# Minibinder design against CRISPR-associated endoribonuclease Cas2

The target is CRISPR-associated endoribonuclease Cas2 from Planctomycetota.

Target sequence: MRSLILIAYDISDDKRRTKIFQQLKGFGEAIQYSLFQCKLTGTERAKLRAELWEQIDHSKDRIVMIDIGPEQGRAALALDAFGQPMVDSSAHQGMLIV

Starting binder: SEERKKELVEAIKEENRKEIERIKENLPDNKEEREKMFEEALESHVKLTKKIFKMLGLDKEFEEVLEEYKKELEEVVQ

Modelled complex:
Amino acid sequence: MRSLILIAYDISDDKRRTKIFQQLKGFGEAIQYSLFQCKLTGTERAKLRAELWEQIDHSKDRIVMIDIGPEQGRAALALDAFGQPMVDSSAHQGMLIV
Amino acid sequence: SEERKKELVEAIKEENRKEIERIKENLPDNKEEREKMFEEALESHVKLTKKIFKMLGLDKEFEEVLEEYKKELEEVVQ
């Protein structure tokens, strides 16, 4: 079962930040600067968490990873709470910079 | 709905507890470094979670959850 996962990060080093951004693009979509929404299974989430935390400098960097619910249930209600669906037809307007 | 907001707040609190456990497992030995880590961790956590709370419509809940995180972090890094 897949859940919508919000991932926010504060990475001090530009090269590390770019690597994290590139990795996250493989899993989901950037919503704002340093904020991603990913659709992940529990296994994928655990693997991604381990890989991200391995790459950061624990004294300077921070990552927050929030499970906002099953893709079909609580996650859909979370999107309604925003009042804005994140559909791909308007993704162009959100030109994204790391 | 209020039920949904409560579910989201609990999910965020659970992630906060996991972050605190990770910090506890990686504490520096030096007291001065622990204090610096506390200040930087708190500042960064505020920055990141404020974005999430705003996006999820949880602006009113933010201060309560942040205060809980701050207290727990202080206990770990003292």

All structures and outcomes here are computed, with each swap judged at a predicted interface rather than measured.

(1) R4D and E19D, both in the binder's first helix, leave predicted binding essentially unchanged. R4 only grazes target A75, whereas D4 rests against target R74, which also gains a salt bridge to binder E7. The shorter D19 keeps the salt bridge that E19 makes with target R62. The starting design remains the baseline, the best design so far and the parent of the next variant.

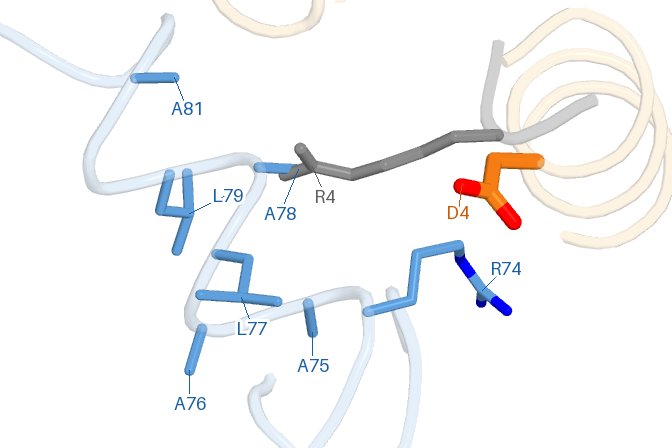
R4D near target R74 and A75, with the old side chain in gray, the new one in orange and target residues in blue. These views use one predicted model apiece and draw its polar contacts as dashes; only those that persist from model to model count as bonds in the text.

(2) R4H with I52E is predicted to destabilize the complex severely, and no reliable binding mode emerges. In the baseline, I52 of the second helix sits against target A8, V64 and I66. Burying a carboxylate on these nonpolar strand residues is a likelier cause than changing the peripheral R4. Neither swap is kept.

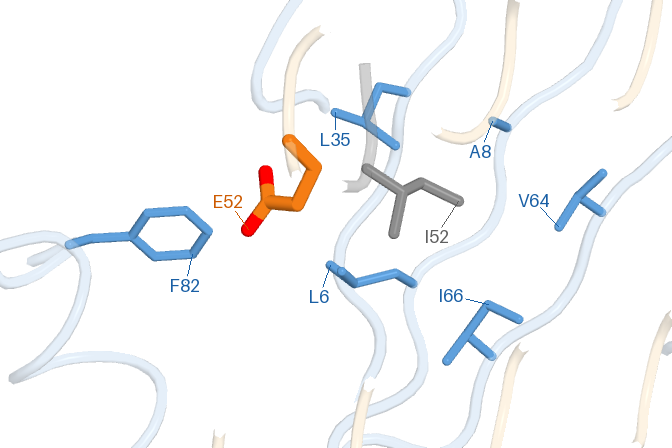
I52E overlaid on the baseline pose, with target A8, V64 and I66.

(3) E7R and M55E underperform badly in silico, leaving the binder's placement uncertain. E7 has no lasting contact with the target, but M55 lies against target I31, L35 and F82. Glutamate there would probably shed water without finding a compensating charge. The baseline stands.

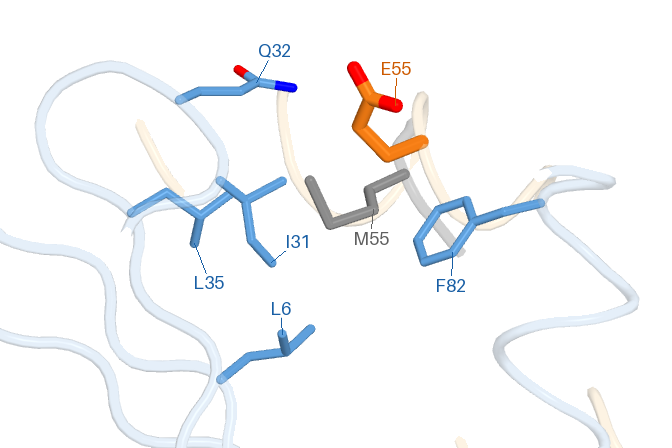
M55E overlaid on the baseline pose, with target I31, L35 and F82.

(4) R4P plus A41E is expected to hurt greatly, and the model cannot place the binder with confidence. The original residues hardly reach the target, R4 brushing its A75 and A41 its R62, so lost contacts explain little. Proline may disturb the start of the first helix, or glutamate may crowd the interface. Both swaps are dropped.

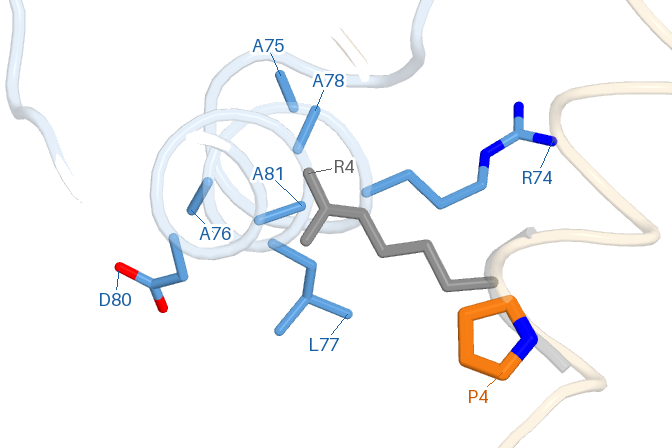
R4P overlaid on the baseline pose, near target R74 and A75.

(5) H45A and M55Y are predicted to stabilize the complex. Binder position 45 makes no persistent target contact before or after. Y55 keeps methionine's contacts with target I31, L35 and F82, extends to target L6 and hydrogen-bonds to target Q37. A ring with a hydroxyl tip plausibly suits this nonpolar patch and its polar edge, though H45A may contribute too. Binder E15 and E19 also gain packing against target V64 and R62, respectively, while binder R4 approaches the like-charged target R74. This variant becomes the baseline.

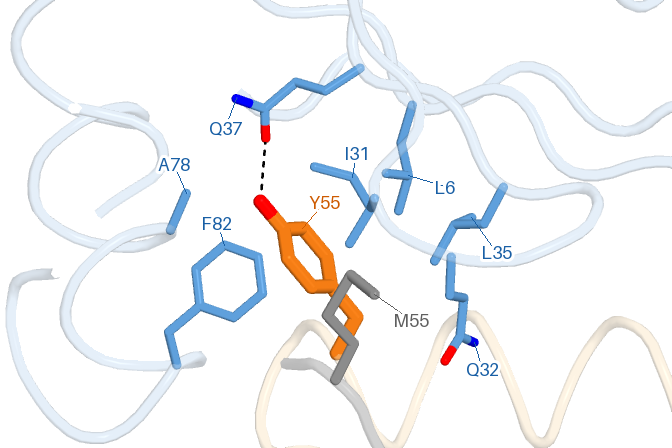
M55Y among target L6, I31, L35, Q37 and F82.

(6) With E15L and K51R, the binder is predicted to bind far more weakly, with no dependable pose. E15, in the first helix, forms a salt bridge with target R49 and lies against target V64 and I66. Leucine cannot supply that charge. K51, in the second helix, hydrogen-bonds to the backbone of target Y33, which arginine could in principle also do, so E15L is the stronger suspect. The variant is discarded.

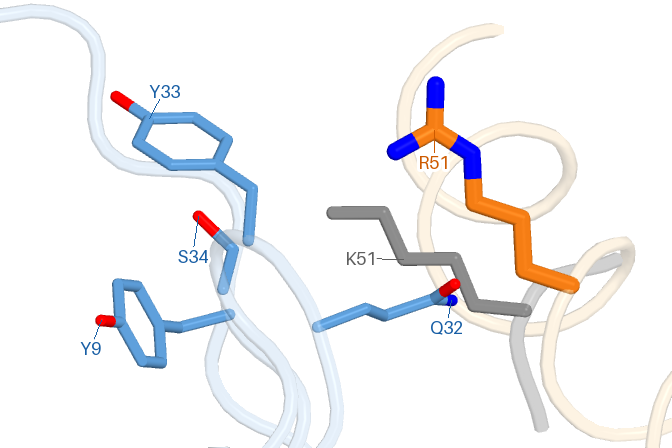
K51R overlaid on the baseline pose, beside target Y33 and S34.

(7) R4N and L8M underperform by a wide margin in silico. N4 gives up arginine's packing on target R74 and only skims that residue and target L77 and A78. M8 retains leucine's contact with target I68 and adds target A78. These modest differences do not account for so large a loss, and the baseline is retained.

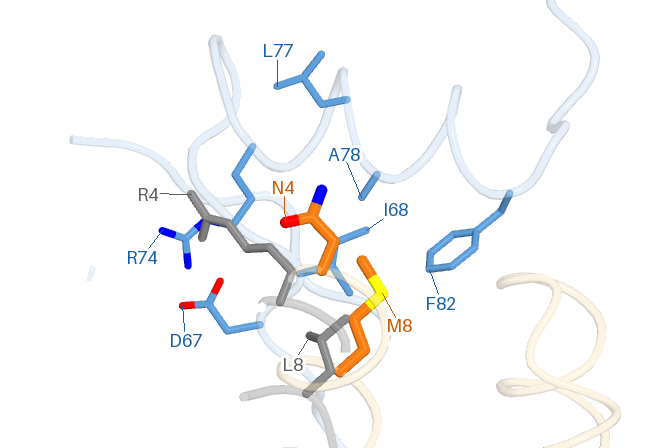
L8M and R4N near target I68, R74, L77 and A78.

(8) E15Q with L48I is predicted to destabilize the complex sharply, and the binder shifts on the target. Q15 holds neither glutamate's salt bridge to target R49 nor its packing on target V64 and I66. In the second helix, I48 stays against target Y9, D10 and R62 but trades target A8 for V64. Glutamine is close to glutamate in shape, which suggests that the charge matters, although isoleucine's branching near the backbone could also unsettle the fit. Neither swap carries forward.

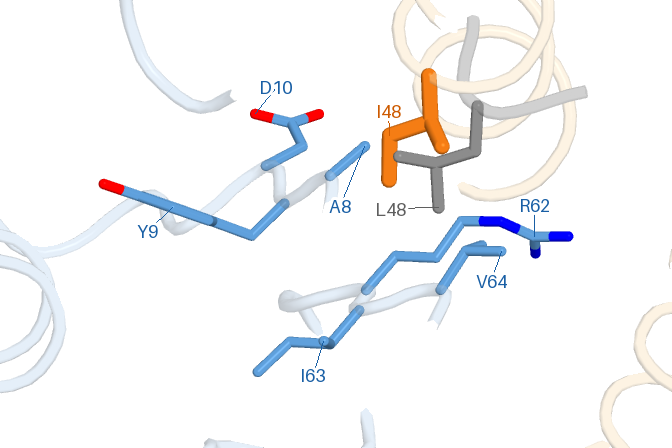
L48I beside target A8, Y9, D10, R62 and V64.

(9) R4K and N16E are expected to hurt substantially. K4 leaves target R74 and makes only glancing contact with target I68 and G69. Binder position 16 has no steady partner as either residue. Elsewhere, binder L56 loses its packing on target I68, while binder K18 moves away from the like-charged target R49. The binder may be seated less well, but the contacts give no clear cause. The baseline holds.

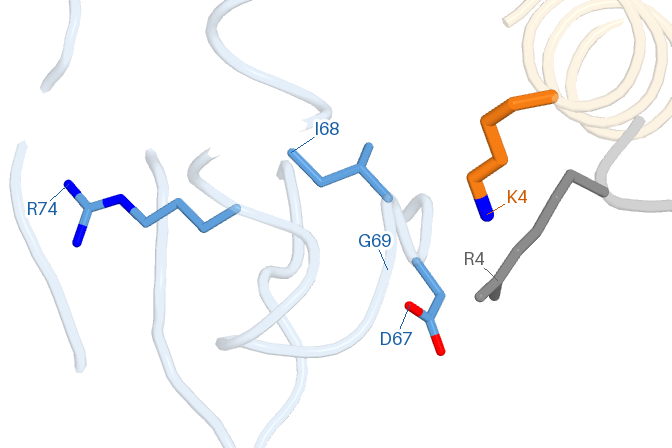
R4K near target I68, G69 and R74.

(10) Predicted binding is much weaker with E15A and L56I, and no convincing complex forms in the model. Alanine removes the charge that pairs with target R49 and most of the side chain that covers target V64 and I66. L56I reshapes a second-helix residue that rests on target L6 and I68. The loss fits a need for E15, though L56I may add to it. Both swaps are set aside.

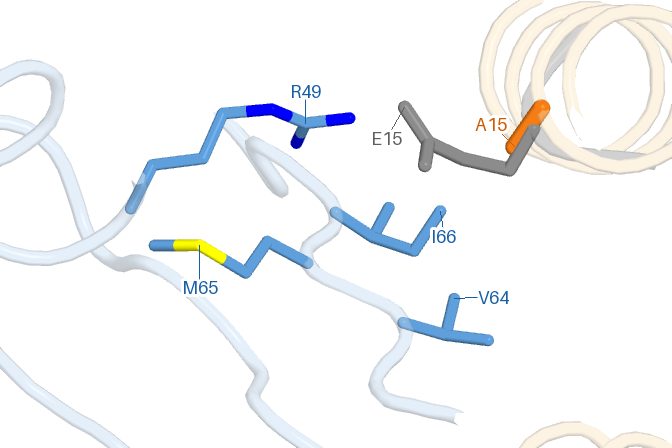
E15A overlaid on the baseline pose, with target R49, V64 and I66.

(11) A11Q and E40R outperform the baseline in silico. In the first helix, A11 scarcely reaches target I66, while Q11 lies along target I66 and D67 and hydrogen-bonds to the D67 backbone. In the second, E40 just brushes target S59, while R40 hydrogen-bonds to the backbone of target K60. Binder E15 also gains a backbone hydrogen bond with target R62. Long hydrogen-bond donors seem to suit the target's exposed main chain, though the credit cannot be divided between the swaps. This variant is the new baseline.

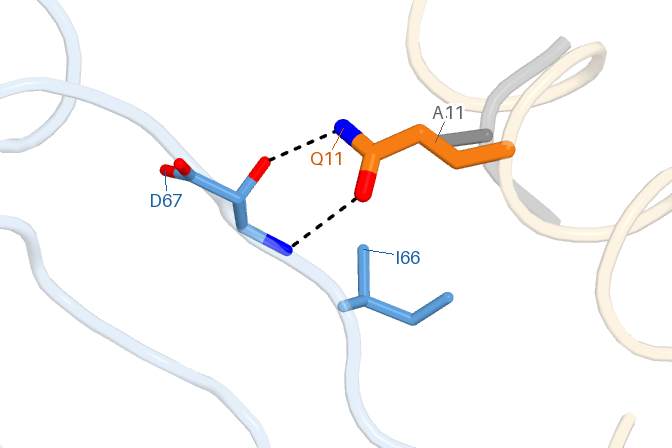
A11Q beside target I66 and D67.

(12) L8Y together with K47E is predicted to destabilize the complex greatly, leaving no trustworthy pose. L8 fits against target I68, where tyrosine may be too bulky. K47, in the second helix, forms a salt bridge with target D10, so glutamate would turn attraction into repulsion. Either could explain the loss, and neither is kept.

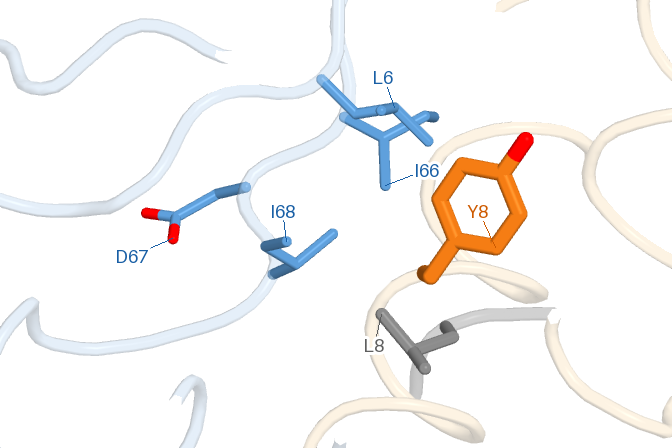
L8Y overlaid on the baseline pose, near target I66 and I68.

(13) E15I and I52N fall far short of the baseline in silico, and the binding mode is unresolved. Isoleucine cannot replace the salt bridge from E15 to target R49. Asparagine brings a polar amide to the spot where I52 meets target A8 and V64. Each swap appears mismatched to its surroundings, and the variant is dropped.

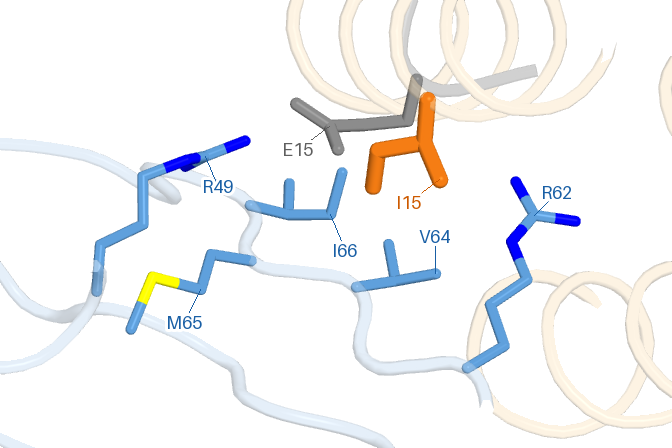
E15I overlaid on the baseline pose, with target R49, R62 and V64.

(14) I12E with E15Y is expected to hurt severely, and the binder finds no well-defined position. I12E puts a charge where the first helix rests on target I66, while E15Y removes the charge facing target R49. An acid one helical turn away apparently cannot stand in for E15, at least alongside a bulky tyrosine. The baseline is unchanged.

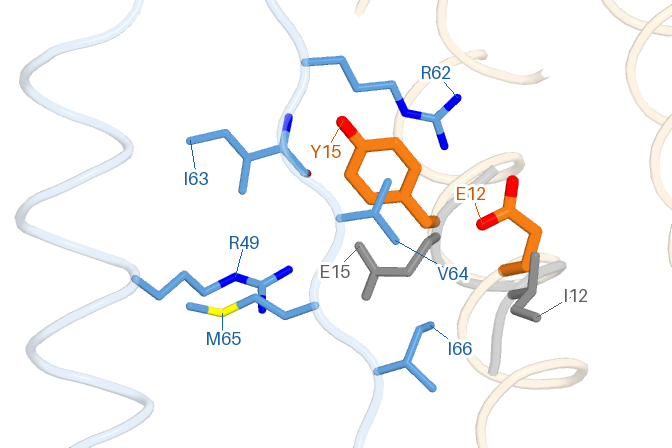
E15Y and I12E overlaid on the baseline pose, with target R49, V64 and I66.

(15) The R22K and I52V variant is predicted to bind more weakly. K22, in the first helix, lies against target W53 and H58 but lacks arginine's hydrogen bond to the H58 backbone. The smaller V52 only grazes target L6 and A8, where I52 packs against target A8 and V64. The backbone hydrogen bond between binder E15 and target R62 also disappears. These conservative swaps probably loosen the fit, and both are rejected.

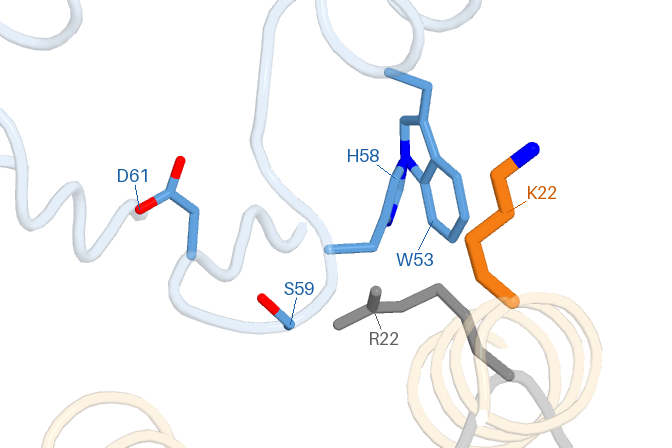
R22K beside target W53 and H58.

(16) K47R and F53L, both in the second helix, are expected to help. R47 preserves lysine's salt bridge with target D10, and binder position 53 has no stable target contact as either residue. Arginine may pair with the carboxylate in a better geometry, or leucine may improve the binder's own packing, but the contacts do not settle it. Both swaps join the baseline.

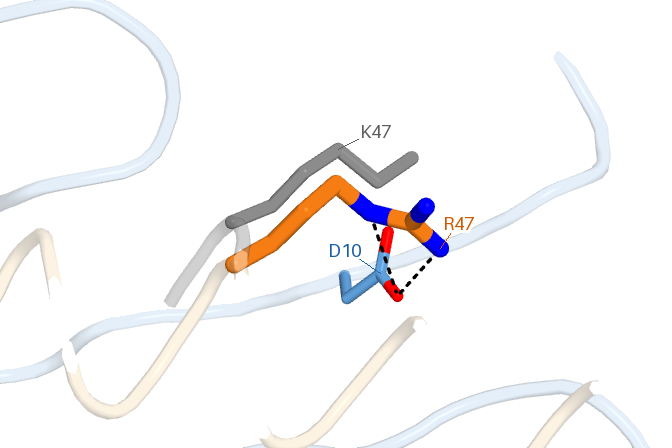
K47R beside target D10.

(17) R22L and L48E are predicted to destabilize the complex heavily, and the pose becomes unreliable. L22 has no side-chain donor to replace the hydrogen bond from R22 to the target H58 backbone. L48 sits against target A8, Y9, D10 and R62, so glutamate would probably be partly buried beside the acidic D10, a cost that R62 may not offset. Neither swap is adopted.

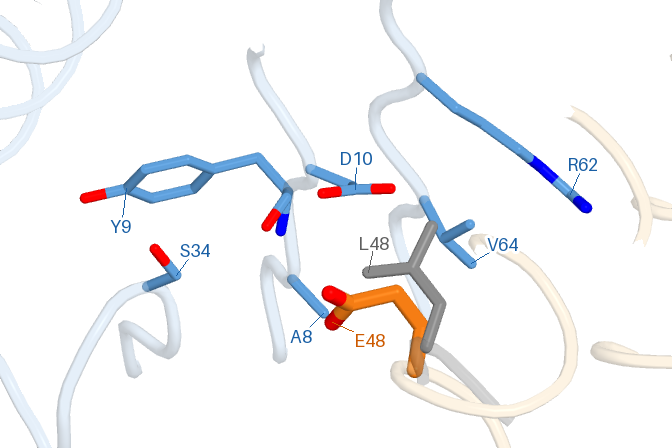
L48E overlaid on the baseline pose, with target A8, Y9, D10 and R62.

(18) Q11M with L56M underperforms in silico. M11 still lies along target I66 and D67 but cannot make glutamine's hydrogen bond to the D67 backbone. M56 contacts target I66 instead of leucine's partners, target L6 and I68, and binder I12 loses its hold on target I66. The missing bond and the rearranged packing may both contribute. The baseline stays.

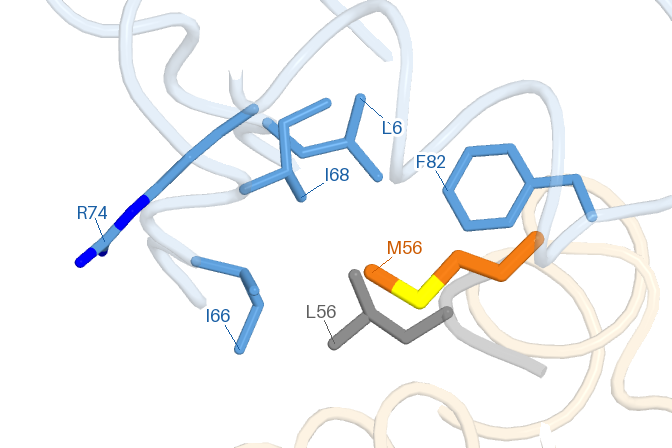
L56M among target L6, I66 and I68.

(19) K54E and E63K make no appreciable difference in silico. Neither position, in the binder's second and third helices respectively, engages the target steadily before or after, which probably explains why reversing their charges is tolerated. The baseline is kept.

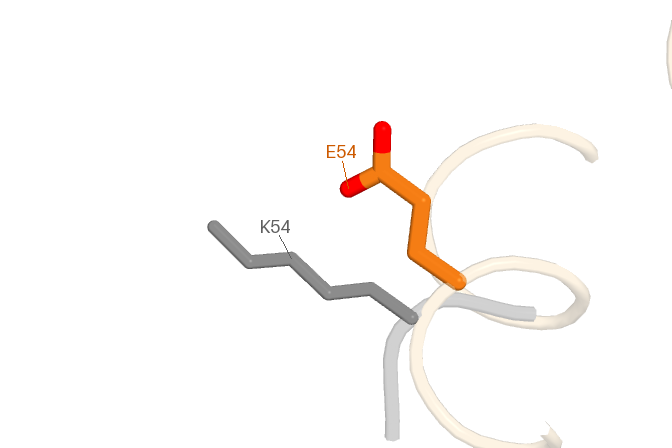
K54E, with no target residue near enough to be drawn.

The best design is variant 16, which carries A11Q, E40R, H45A, K47R, F53L and M55Y. It is predicted to bind far more tightly than the starting design, and its interface is modelled with confidence.

Final binder: SEERKKELVEQIKEENRKEIERIKENLPDNKEEREKMFERALESAVRLTKKILKYLGLDKEFEEVLEEYKKELEEVVQ

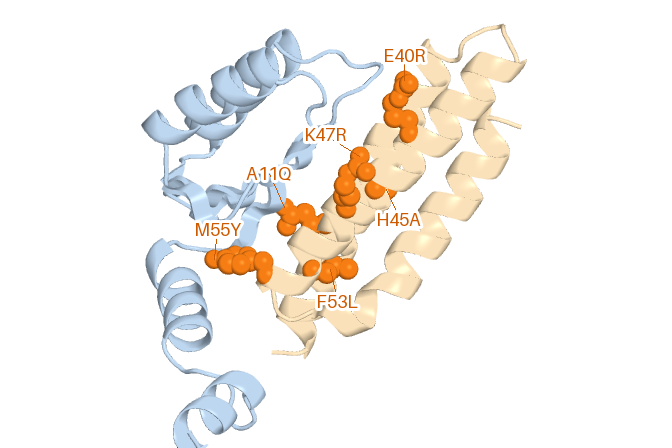
The final complex, with the target in pale blue, the binder in pale orange and the side chains that differ from the start as orange spheres.

The predictions favor a binder whose first two helices cover the target's nonpolar strand residues. Binder L8, I12, L48, I52 and L56 supply aliphatic side chains to target L6, A8, V64, I66 and I68. At binder position 55, they favor tyrosine, which covers target L6, I31, L35 and F82 and hydrogen-bonds to target Q37.

Around this core, the favored charges are glutamate at binder position 15 for target R49 and a basic residue, arginine in the best design, at position 47 for target D10. Binder Q11, R22 and K51 provide hydrogen bonds to the backbone of target D67, H58 and Y33, respectively. Binder R40 arrives with a predicted gain, but its bond to target K60 is not among the final design's contacts.

The predictions argue against replacing E15, putting an acid at binder position 12, 47, 48, 52 or 55, or reshaping the aliphatic core even conservatively. Binder positions 54 and 63 appear tolerant, as does aspartate at 4 and 19 in the starting design. Because the swaps all come in pairs, each preference for a single position remains an inference.